An isoleucine on a helix of RuvC, the crossover junction endodeoxyribonuclease from the Patescibacteria group, offers its hydrophobic side chain to the nanobody studied here. The rest of the site mixes helical leucines and alanines with loop glycines and a few polar and charged residues.

The target sequence is: MRNEKTTILGIDPGYGRLGYAILKKTPKKEELLEYSCIENPAGRKYHEKISTITQKIEEIIKKFRPSVLAIEKIYFNKNQKTALQVAEVKGIIIHLALKNKMKIIEYTPLQVKIATCGYGKASKNQMIKMVNLLTDLKKTPKHDDTYDAIALCLTCAARNEHLWTKYSI

The nanobody starts as: QVQLQESGGGLVQSGGSLRLSCAASRNISSFDVMGWYRQAPGNQRELVASIFARGYTYYVDSVKGRFTISRDIAENTVYLQMNSLNPEDTAVYYCKGTNAEGDKEYDYWGKGTQVTVSS

Here is the predicted structure of the unmutated complex.
């Protein structure tokens, strides 16, 4: 049970671009099964972007049957004009995860940076470098959002079950 | 409270070896990263090696190839195997554990163990 395999869906939420990754963890190894970015073209209406994201996340969940959603915690940022749209996307993703009986774990940017880079003030470029060192990526991700999603998976995998109850919704 | 206790320091001749141990009062898997730091007299404390929760290890250039960080999760202990020691490795060696909870970074330090390398 506690040493069995776990499939983690990591999501860096966004409405124009959304990074995701699927990591399968067993006691002996971690394997990235898929990592990519859901992109909405410029000029699409917001509700069309939401519909696309919803449909693709449902397909990913059905395909990989993850048991855990690792997602970034949203901060109240002053005056971010897209922050509300990102929060709405995150709410939809959480609903889809709960509908599919997934455990949800939120991580702060600090937690991800410490888990991947060893200290909280790591830069985005340092985090990308560490993701490349920690994983055997067969294709180089095009977008930082994909790296962020992979890092969420790695953070979740590194913290195991003994950390889940502190950060579950 | 989390306690880290180093041991294994001492006096050694140049070219020799020592193995440092850091015993933790809690499950070392609960740290995001553990590591060894050292401080020579008159210098700032500097990183030597780190081991991440996933098992990935990092070394600064001056010790790469000579030092090995490892851990035994069952014994809640982190080790630093130091080979091919030279007098410039003389320092107090400190064990550090780091984890994050929410927006707070928590650093835990041991009291240090002296390593002295004679010529």
């Amino acid at each position: 049970m506690r040493n069995e395999k776990t499939t983690i869906l990591g999501i860096d939420p966004g409405y124009g671009r959304l990074g995701y990754a699927i990591l399968k963890k067993t006691p002996k190894k971690e394997e990235l099964l898929e990592y990519s970015c859901i992109e909405n073209p410029a000029g699409r209406k917001y509700h069309e972007k939401i519909s696309t994201i919803t449909q693709k996340i449902e397909e990913i969940i059905k395909k990989f049957r993850p048991s855990v959603l690792a997602i970034e915690k949203i901060y109240f940022n002053k005056n971010q004009k897209t922050a509300l749209q990102v929060a709405e996307v995150k709410g939809i993703i959480i609903h889809l995860a709960l509908k599919n009986k997934m455990k949800i774990i939120e991580y702060t940017p600090l937690q991800v940076k410490i888990a991947t880079c060893g200290y909280g003030k790591a830069s985005k470029n340092q985090m990308i470098k560490m993701v490349n060192l920690l994983t055997d990526l067969k294709k180089t991700p095009k977008h930082d959002d994909t790296y962020d999603a992979i890092a969420l998976c790695l953070t979740c995998a590194a913290r195991n079950e003994h950390l889940w109850t502190k950060y579950s919704i | 409270q989390v306690q880290l206790q180093e041991s294994g320091g001492g006096l050694v001749q140049s070219g020799g070896s020592l193995r440092l141990s850091c015993a933790a009062s809690r499950n070392i898997s609960s740290f995001d990263v553990m590591g060894w730091y050292r401080q020579a007299p008159g210098n700032q404390r500097e990183l030597v090696a780190s081991i991440f929760a996933r098992g990935y290890t990092y070394y600064v250039d001056s010790v790469k190839g000579r030092f090995t960080i490892s851990r035994d999760i069952a014994e809640n202990t982190v080790y630093l195997q130091m080979n091919s020691l030279n007098p410039e490795d003389t320092a107090v060696y400190y064990c550090k554990g780091t984890n994050a909870e929410g927006d707070k970074e928590y650093d835990y330090w041991g009291k240090g163990t002296q390593v002295t390398v004679s010529s």

Residues are numbered sequentially along each chain, without an antibody numbering scheme, which makes that isoleucine I114. The binder reaches it with CDR1 and CDR3, while CDR2 lies against target M130, L134 and A158. Each mutant is made from the best design so far, called the parent sequence, and is compared with it. All structures and binding effects here are computed, and only experiments could confirm them.

What happens when R54D reverses a charge in the binder's CDR2? The replacement is computed to be strongly unfavorable. In the parent sequence, R54 forms a salt bridge with target E30, hydrogen-bonds to the backbone of L134 and rests against L154 and A158. The mutant cannot be placed reliably on the target, but a short acidic side chain would plausibly repel E30 and suit the nonpolar neighbors poorly.

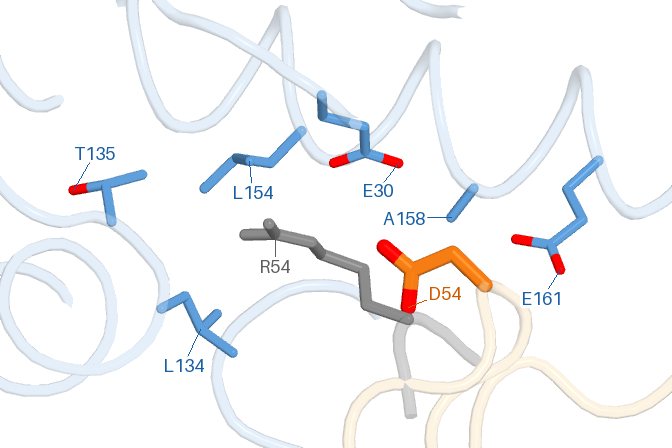
R54D is shown with the old side chain in gray, the new one in orange and target residues, including E30, L134, L154 and A158, in blue. The close-ups each come from a single predicted structure, whose polar contacts are dashed; only those that persist from model to model count as bonds in the text.

How does CDR3 respond to the aromatic ring of G102F? The effect is computed to be neutral, so glycine stays. The backbone hydrogen bond to target T108 survives, and the ring reaches target Y167. Elsewhere, binder A100 gains contact with target I114, but backbone hydrogen bonds involving target L134 and R159 disappear, so gains and losses may cancel.

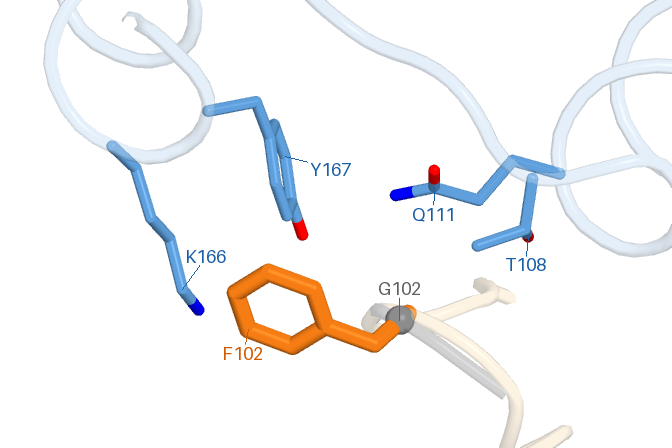
G102F appears with target T108, Q111, K166 and Y167.

Does the extra carbon of V33I matter in CDR1? The computed result is essentially unchanged, and valine is retained. Both side chains sit against target G118, so the larger one finds no new partner. Binder A100 picks up target I114, while binder Y56 loses touch with target M130.

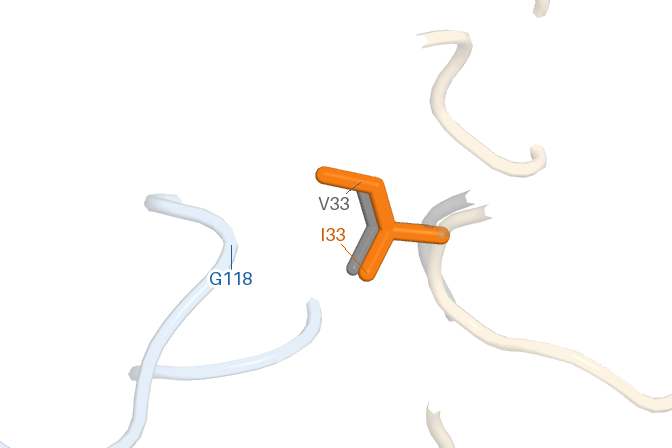
V33I is drawn beside target G118.

What does E105N, a shorter and uncharged side chain in CDR3, do? It is computed to be unfavorable and is dropped. Asparagine touches target I114 just as glutamate does, so the contacts leave the difference unexplained.

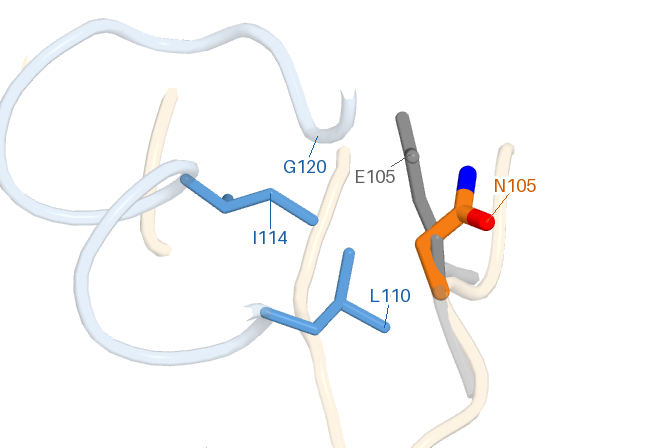
E105N is shown with target L110, I114 and G120.

And what of E105M at the same position? This mutant is computed to be level with the parent sequence, which keeps E105. Methionine also lies against target I114, although binder R54 loses its hydrogen bond to target L134 and binder E101 its salt bridge to target K166. Since methionine is tolerated and asparagine is not, length may matter more here than charge.

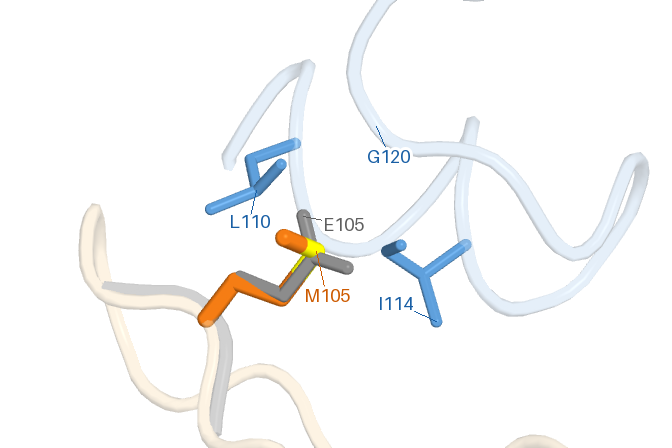
Target L110, I114 and G120 accompany E105M.

Does S30Y, which puts a large ring into CDR1, make a difference? It is computed to be neutral and is not carried forward. Neither serine nor tyrosine makes lasting contact with the target, which probably explains the tolerance. Farther away, binder A100 gains target I114 and binder E101 loses its pairing with target K166.

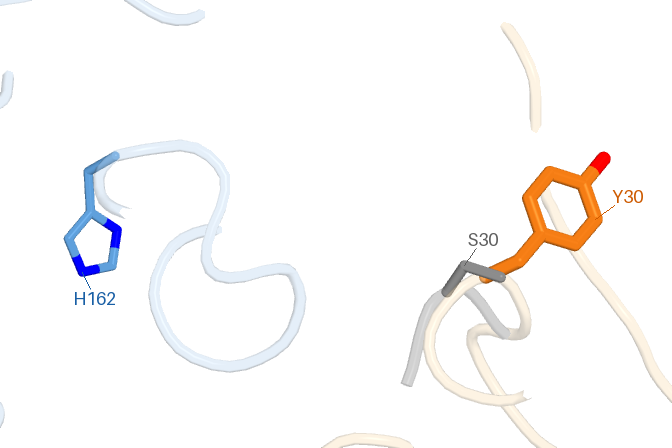
S30Y is pictured with target H162.

What if D32V trades an acid in CDR1 for a hydrophobic branch? The trade is computed to be unfavorable. Aspartate both touches target I114 and forms a salt bridge with R159, whereas valine touches I114 and A115 but has no charge to offer. Binder E105 gains a hydrogen bond to the backbone of target G120, while binder R54 loses its bond to target L134 and binder A100 leaves target L110. The missing salt bridge is a likely cause, though these other shifts may contribute.

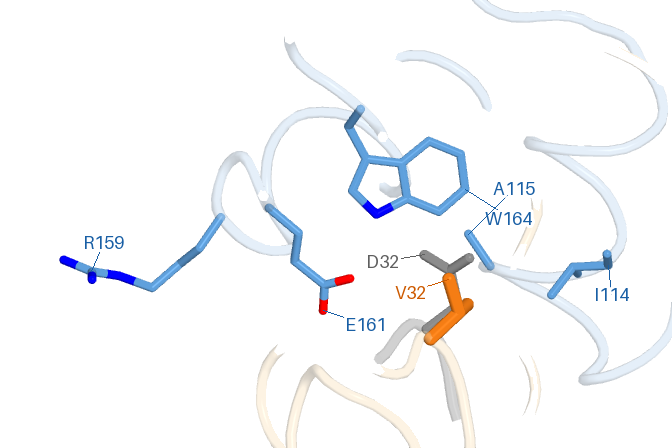
D32V is shown among target I114, A115, R159, E161 and W164.

How does Y56F fare, removing a hydroxyl from CDR2? Its computed effect is negligible, and tyrosine remains. Either ring lies against target M130 and L134, suggesting that this nonpolar patch uses the ring and has little need of the hydroxyl.

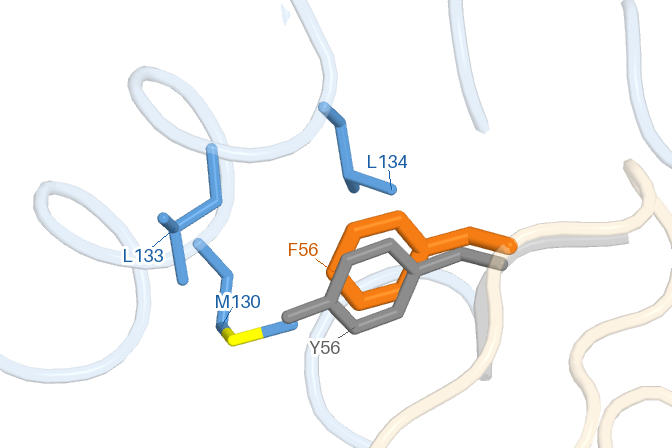
Y56F appears beside target M130, L133 and L134.

What follows from reversing a CDR3 charge with D103K? The reversal is computed to be unfavorable. Aspartate rests against target Y75 and hydrogen-bonds to it, while lysine keeps only the packing. Binder E101 also loses its salt bridge to target K166, although binder E105 gains a hydrogen bond to the backbone of target G120. Lysine may simply offer too little in return for the lost bond to Y75.

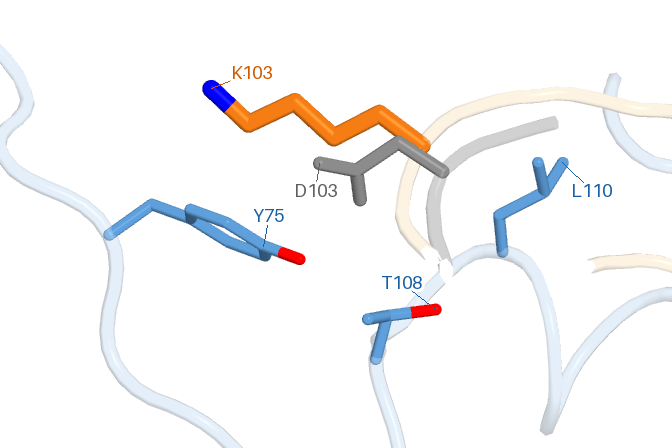
D103K is drawn with target Y75, T108 and L110.

What comes of enlarging a CDR3 alanine through A100V? This mutant is computed to be strongly unfavorable. Alanine fits against target L110 and Q111 while its backbone hydrogen-bonds to R159. Valine keeps that packing and adds I114, but the bond to R159 is gone. Binder R54 also loses its bond to target L134, while binder F52 gains target M130. A reasonable inference is that the branched side chain displaces the loop from a snug fit, at a cost that extra contact cannot repay.

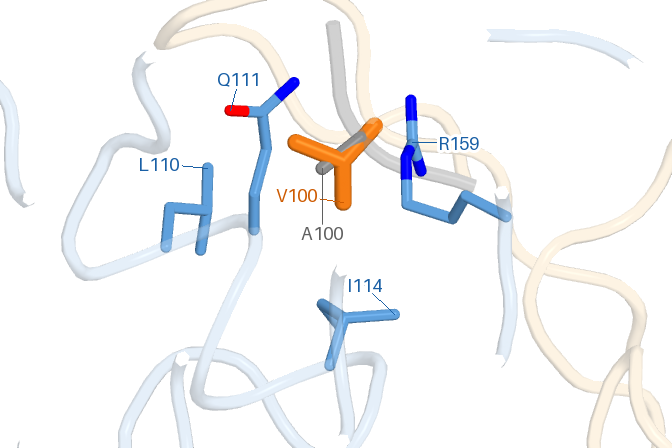
A100V is shown with target L110, Q111, I114 and R159.

What does the long, positive side chain of S29R do in CDR1? It is computed to be favorable, and R29 enters the parent sequence. Serine has no stable partner on the target, whereas arginine reaches far enough to hydrogen-bond to the backbone of target A158. This new attachment apparently outweighs the losses at binder R54, which gives up its packing against A158 and its hydrogen bond to target L134.

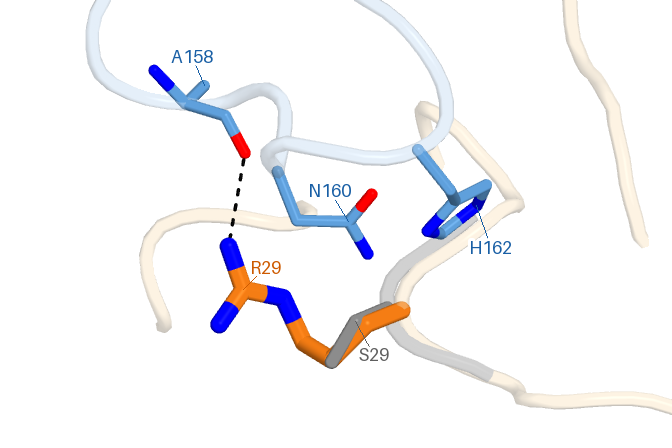
S29R appears with target A158, N160 and H162.

With R29 in place, how does R54L in CDR2 compare? The replacement is computed to be favorable and is carried forward. Arginine in this parent sequence pairs with target E30 and touches L134. Leucine gives up the salt bridge and settles against E30, A157 and A158. Meanwhile, binder R29 gains a salt bridge with target E161, and binder F52 reaches target M130. Position 54 thus seems able to do without a positive charge if it supplies nonpolar surface, which the aspartate tried in the earlier parent sequence largely lacks.

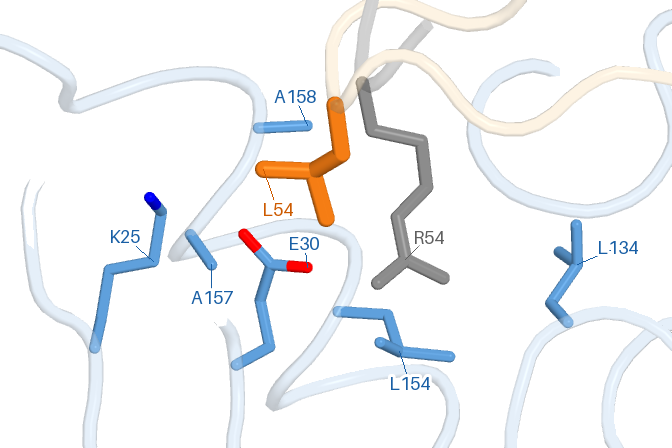
R54L is pictured among target K25, E30, L134, L154, A157 and A158.

What happens when D32P constrains the CDR1 backbone? The result is computed to be unfavorable, so aspartate stays. Like valine, proline contacts target I114 and A115 and forfeits the salt bridge with R159. Binder R29 also loses target E161, while binder L54 gains target L134 and binder N99 hydrogen-bonds to R159. Two different nonpolar replacements now point to the charge pair as the likely value of D32.

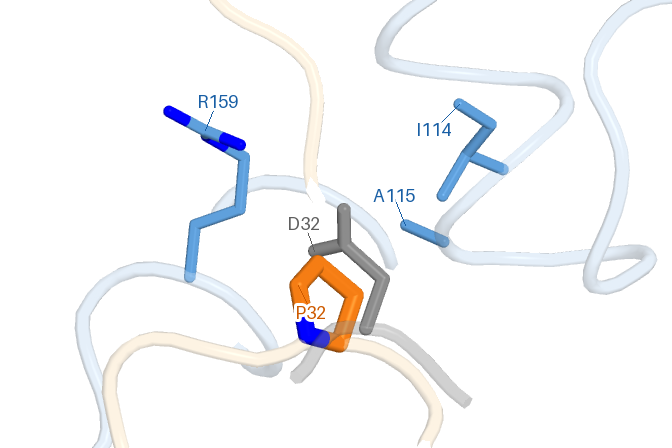
D32P is shown with target I114, A115 and R159.

How does the neighboring CDR1 position take the acid of V33D? This change is computed to be strongly unfavorable. Valine lies against target G118, and the mutant yields no dependable model of the complex. Since isoleucine is tolerated here, the likely problem is burying a charge against a glycine, which has no side chain to balance it.

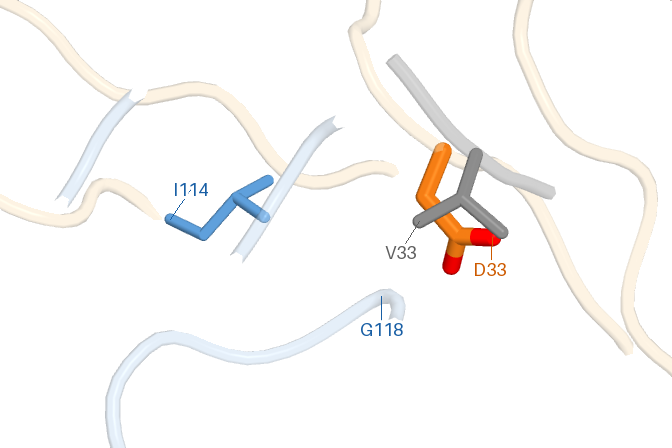
V33D is drawn with target I114 and G118.

What about F52I, which exchanges a CDR2 ring for a branched aliphatic group? The exchange is computed to be favorable and joins the parent sequence. Phenylalanine spreads across target T116, C117, G118 and M130, whereas isoleucine contacts L134. Binder E105 gains target L110, while binder R29 loses its salt bridge to target E161 and binder T98 leaves target I114. The smaller side chain may let the loops seat more comfortably, but the contacts alone do not explain the gain.

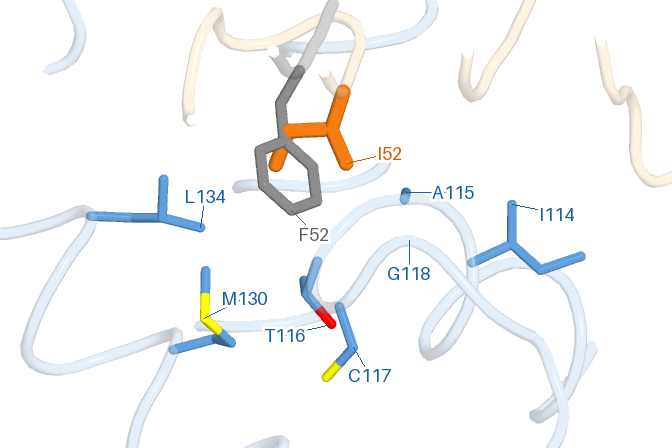
F52I appears with target residues including T116, C117, G118, M130 and L134.

How does an aromatic ring compare with an acid when D103F is made in CDR3? The two are computed to be about equal, and D103 is kept. Phenylalanine loses the hydrogen bond to target Y75 but lies against K73, Y75 and T108. That broader packing may provide the compensation that lysine does not.

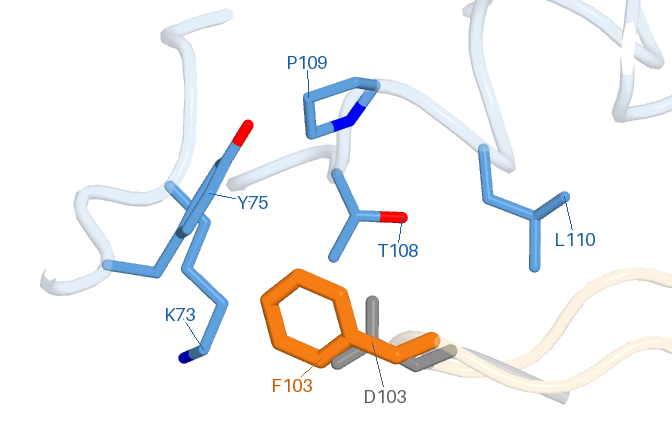
D103F is shown with target K73, Y75, T108, P109 and L110.

Does G102M, a flexible side chain next door in CDR3, change anything? It is computed to be neutral and is not adopted. Methionine adds contact with target K73 and preserves the backbone hydrogen bond to T108. Glycine, phenylalanine and methionine all make that bond, so this position appears to work mainly through its backbone.

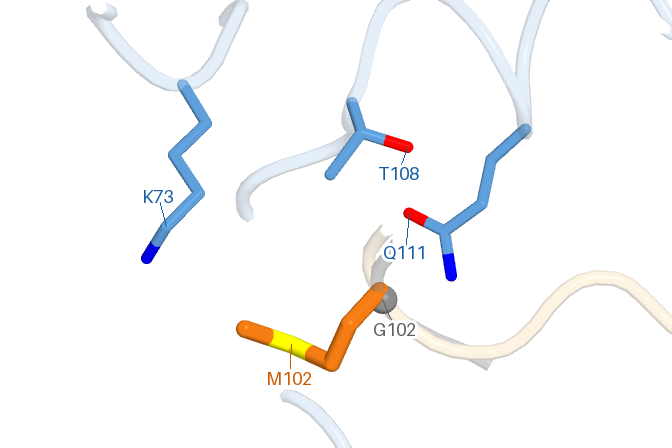
G102M is pictured with target K73, T108 and Q111.

The best design overall is S29R/F52I/R54L, which is computed to be much more favorable than the starting nanobody and has a confidently predicted interface.

Its sequence is: QVQLQESGGGLVQSGGSLRLSCAASRNIRSFDVMGWYRQAPGNQRELVASIIALGYTYYVDSVKGRFTISRDIAENTVYLQMNSLNPEDTAVYYCKGTNAEGDKEYDYWGKGTQVTVSS

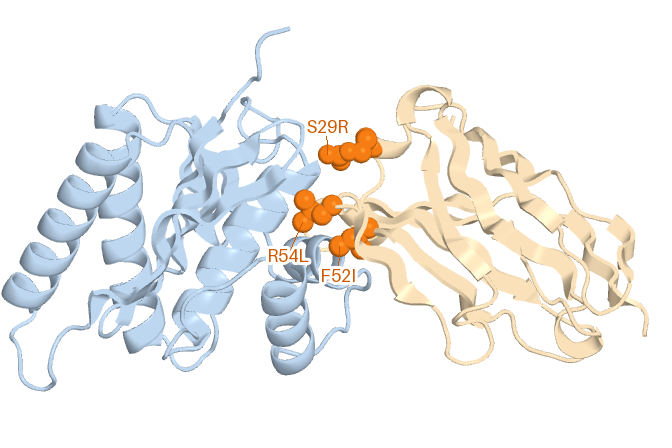
The whole final complex shows the target in pale blue and the binder in pale orange, with the S29R/F52I/R54L side chains as orange spheres.

For this target, the predictions favor a hydrophobic CDR2. Binder I52 meets target L134, A53 meets A158, and L54 lies among E30, L134, L154, A157 and A158. An aromatic ring at binder position 56, with or without a hydroxyl, covers the patch around target M130 and L134.

In CDR1, they favor aspartate at 32 to pair with target R159, and valine or isoleucine at 33 against target G118. Arginine is preferred to serine at 29, although its contacts do not persist in the final model, so its exact role is uncertain.

In CDR3, they favor a small alanine at 100, tucked against target L110 and Q111 with its backbone bonded to Q111 and R159. Position 102 supplies a backbone bond to target T108 and tolerates varied side chains. Position 103 suits either a hydrogen-bonding aspartate or a broadly packing ring beside target Y75, and 105 suits a long side chain such as glutamate or methionine against target I114.

The predictions argue most strongly against aspartate at binder positions 33 and 54 and valine at 100, and also against valine or proline at 32, lysine at 103 and asparagine at 105. Added contact alone is a poor guide to predicted binding here, especially when it costs an interaction with target R159.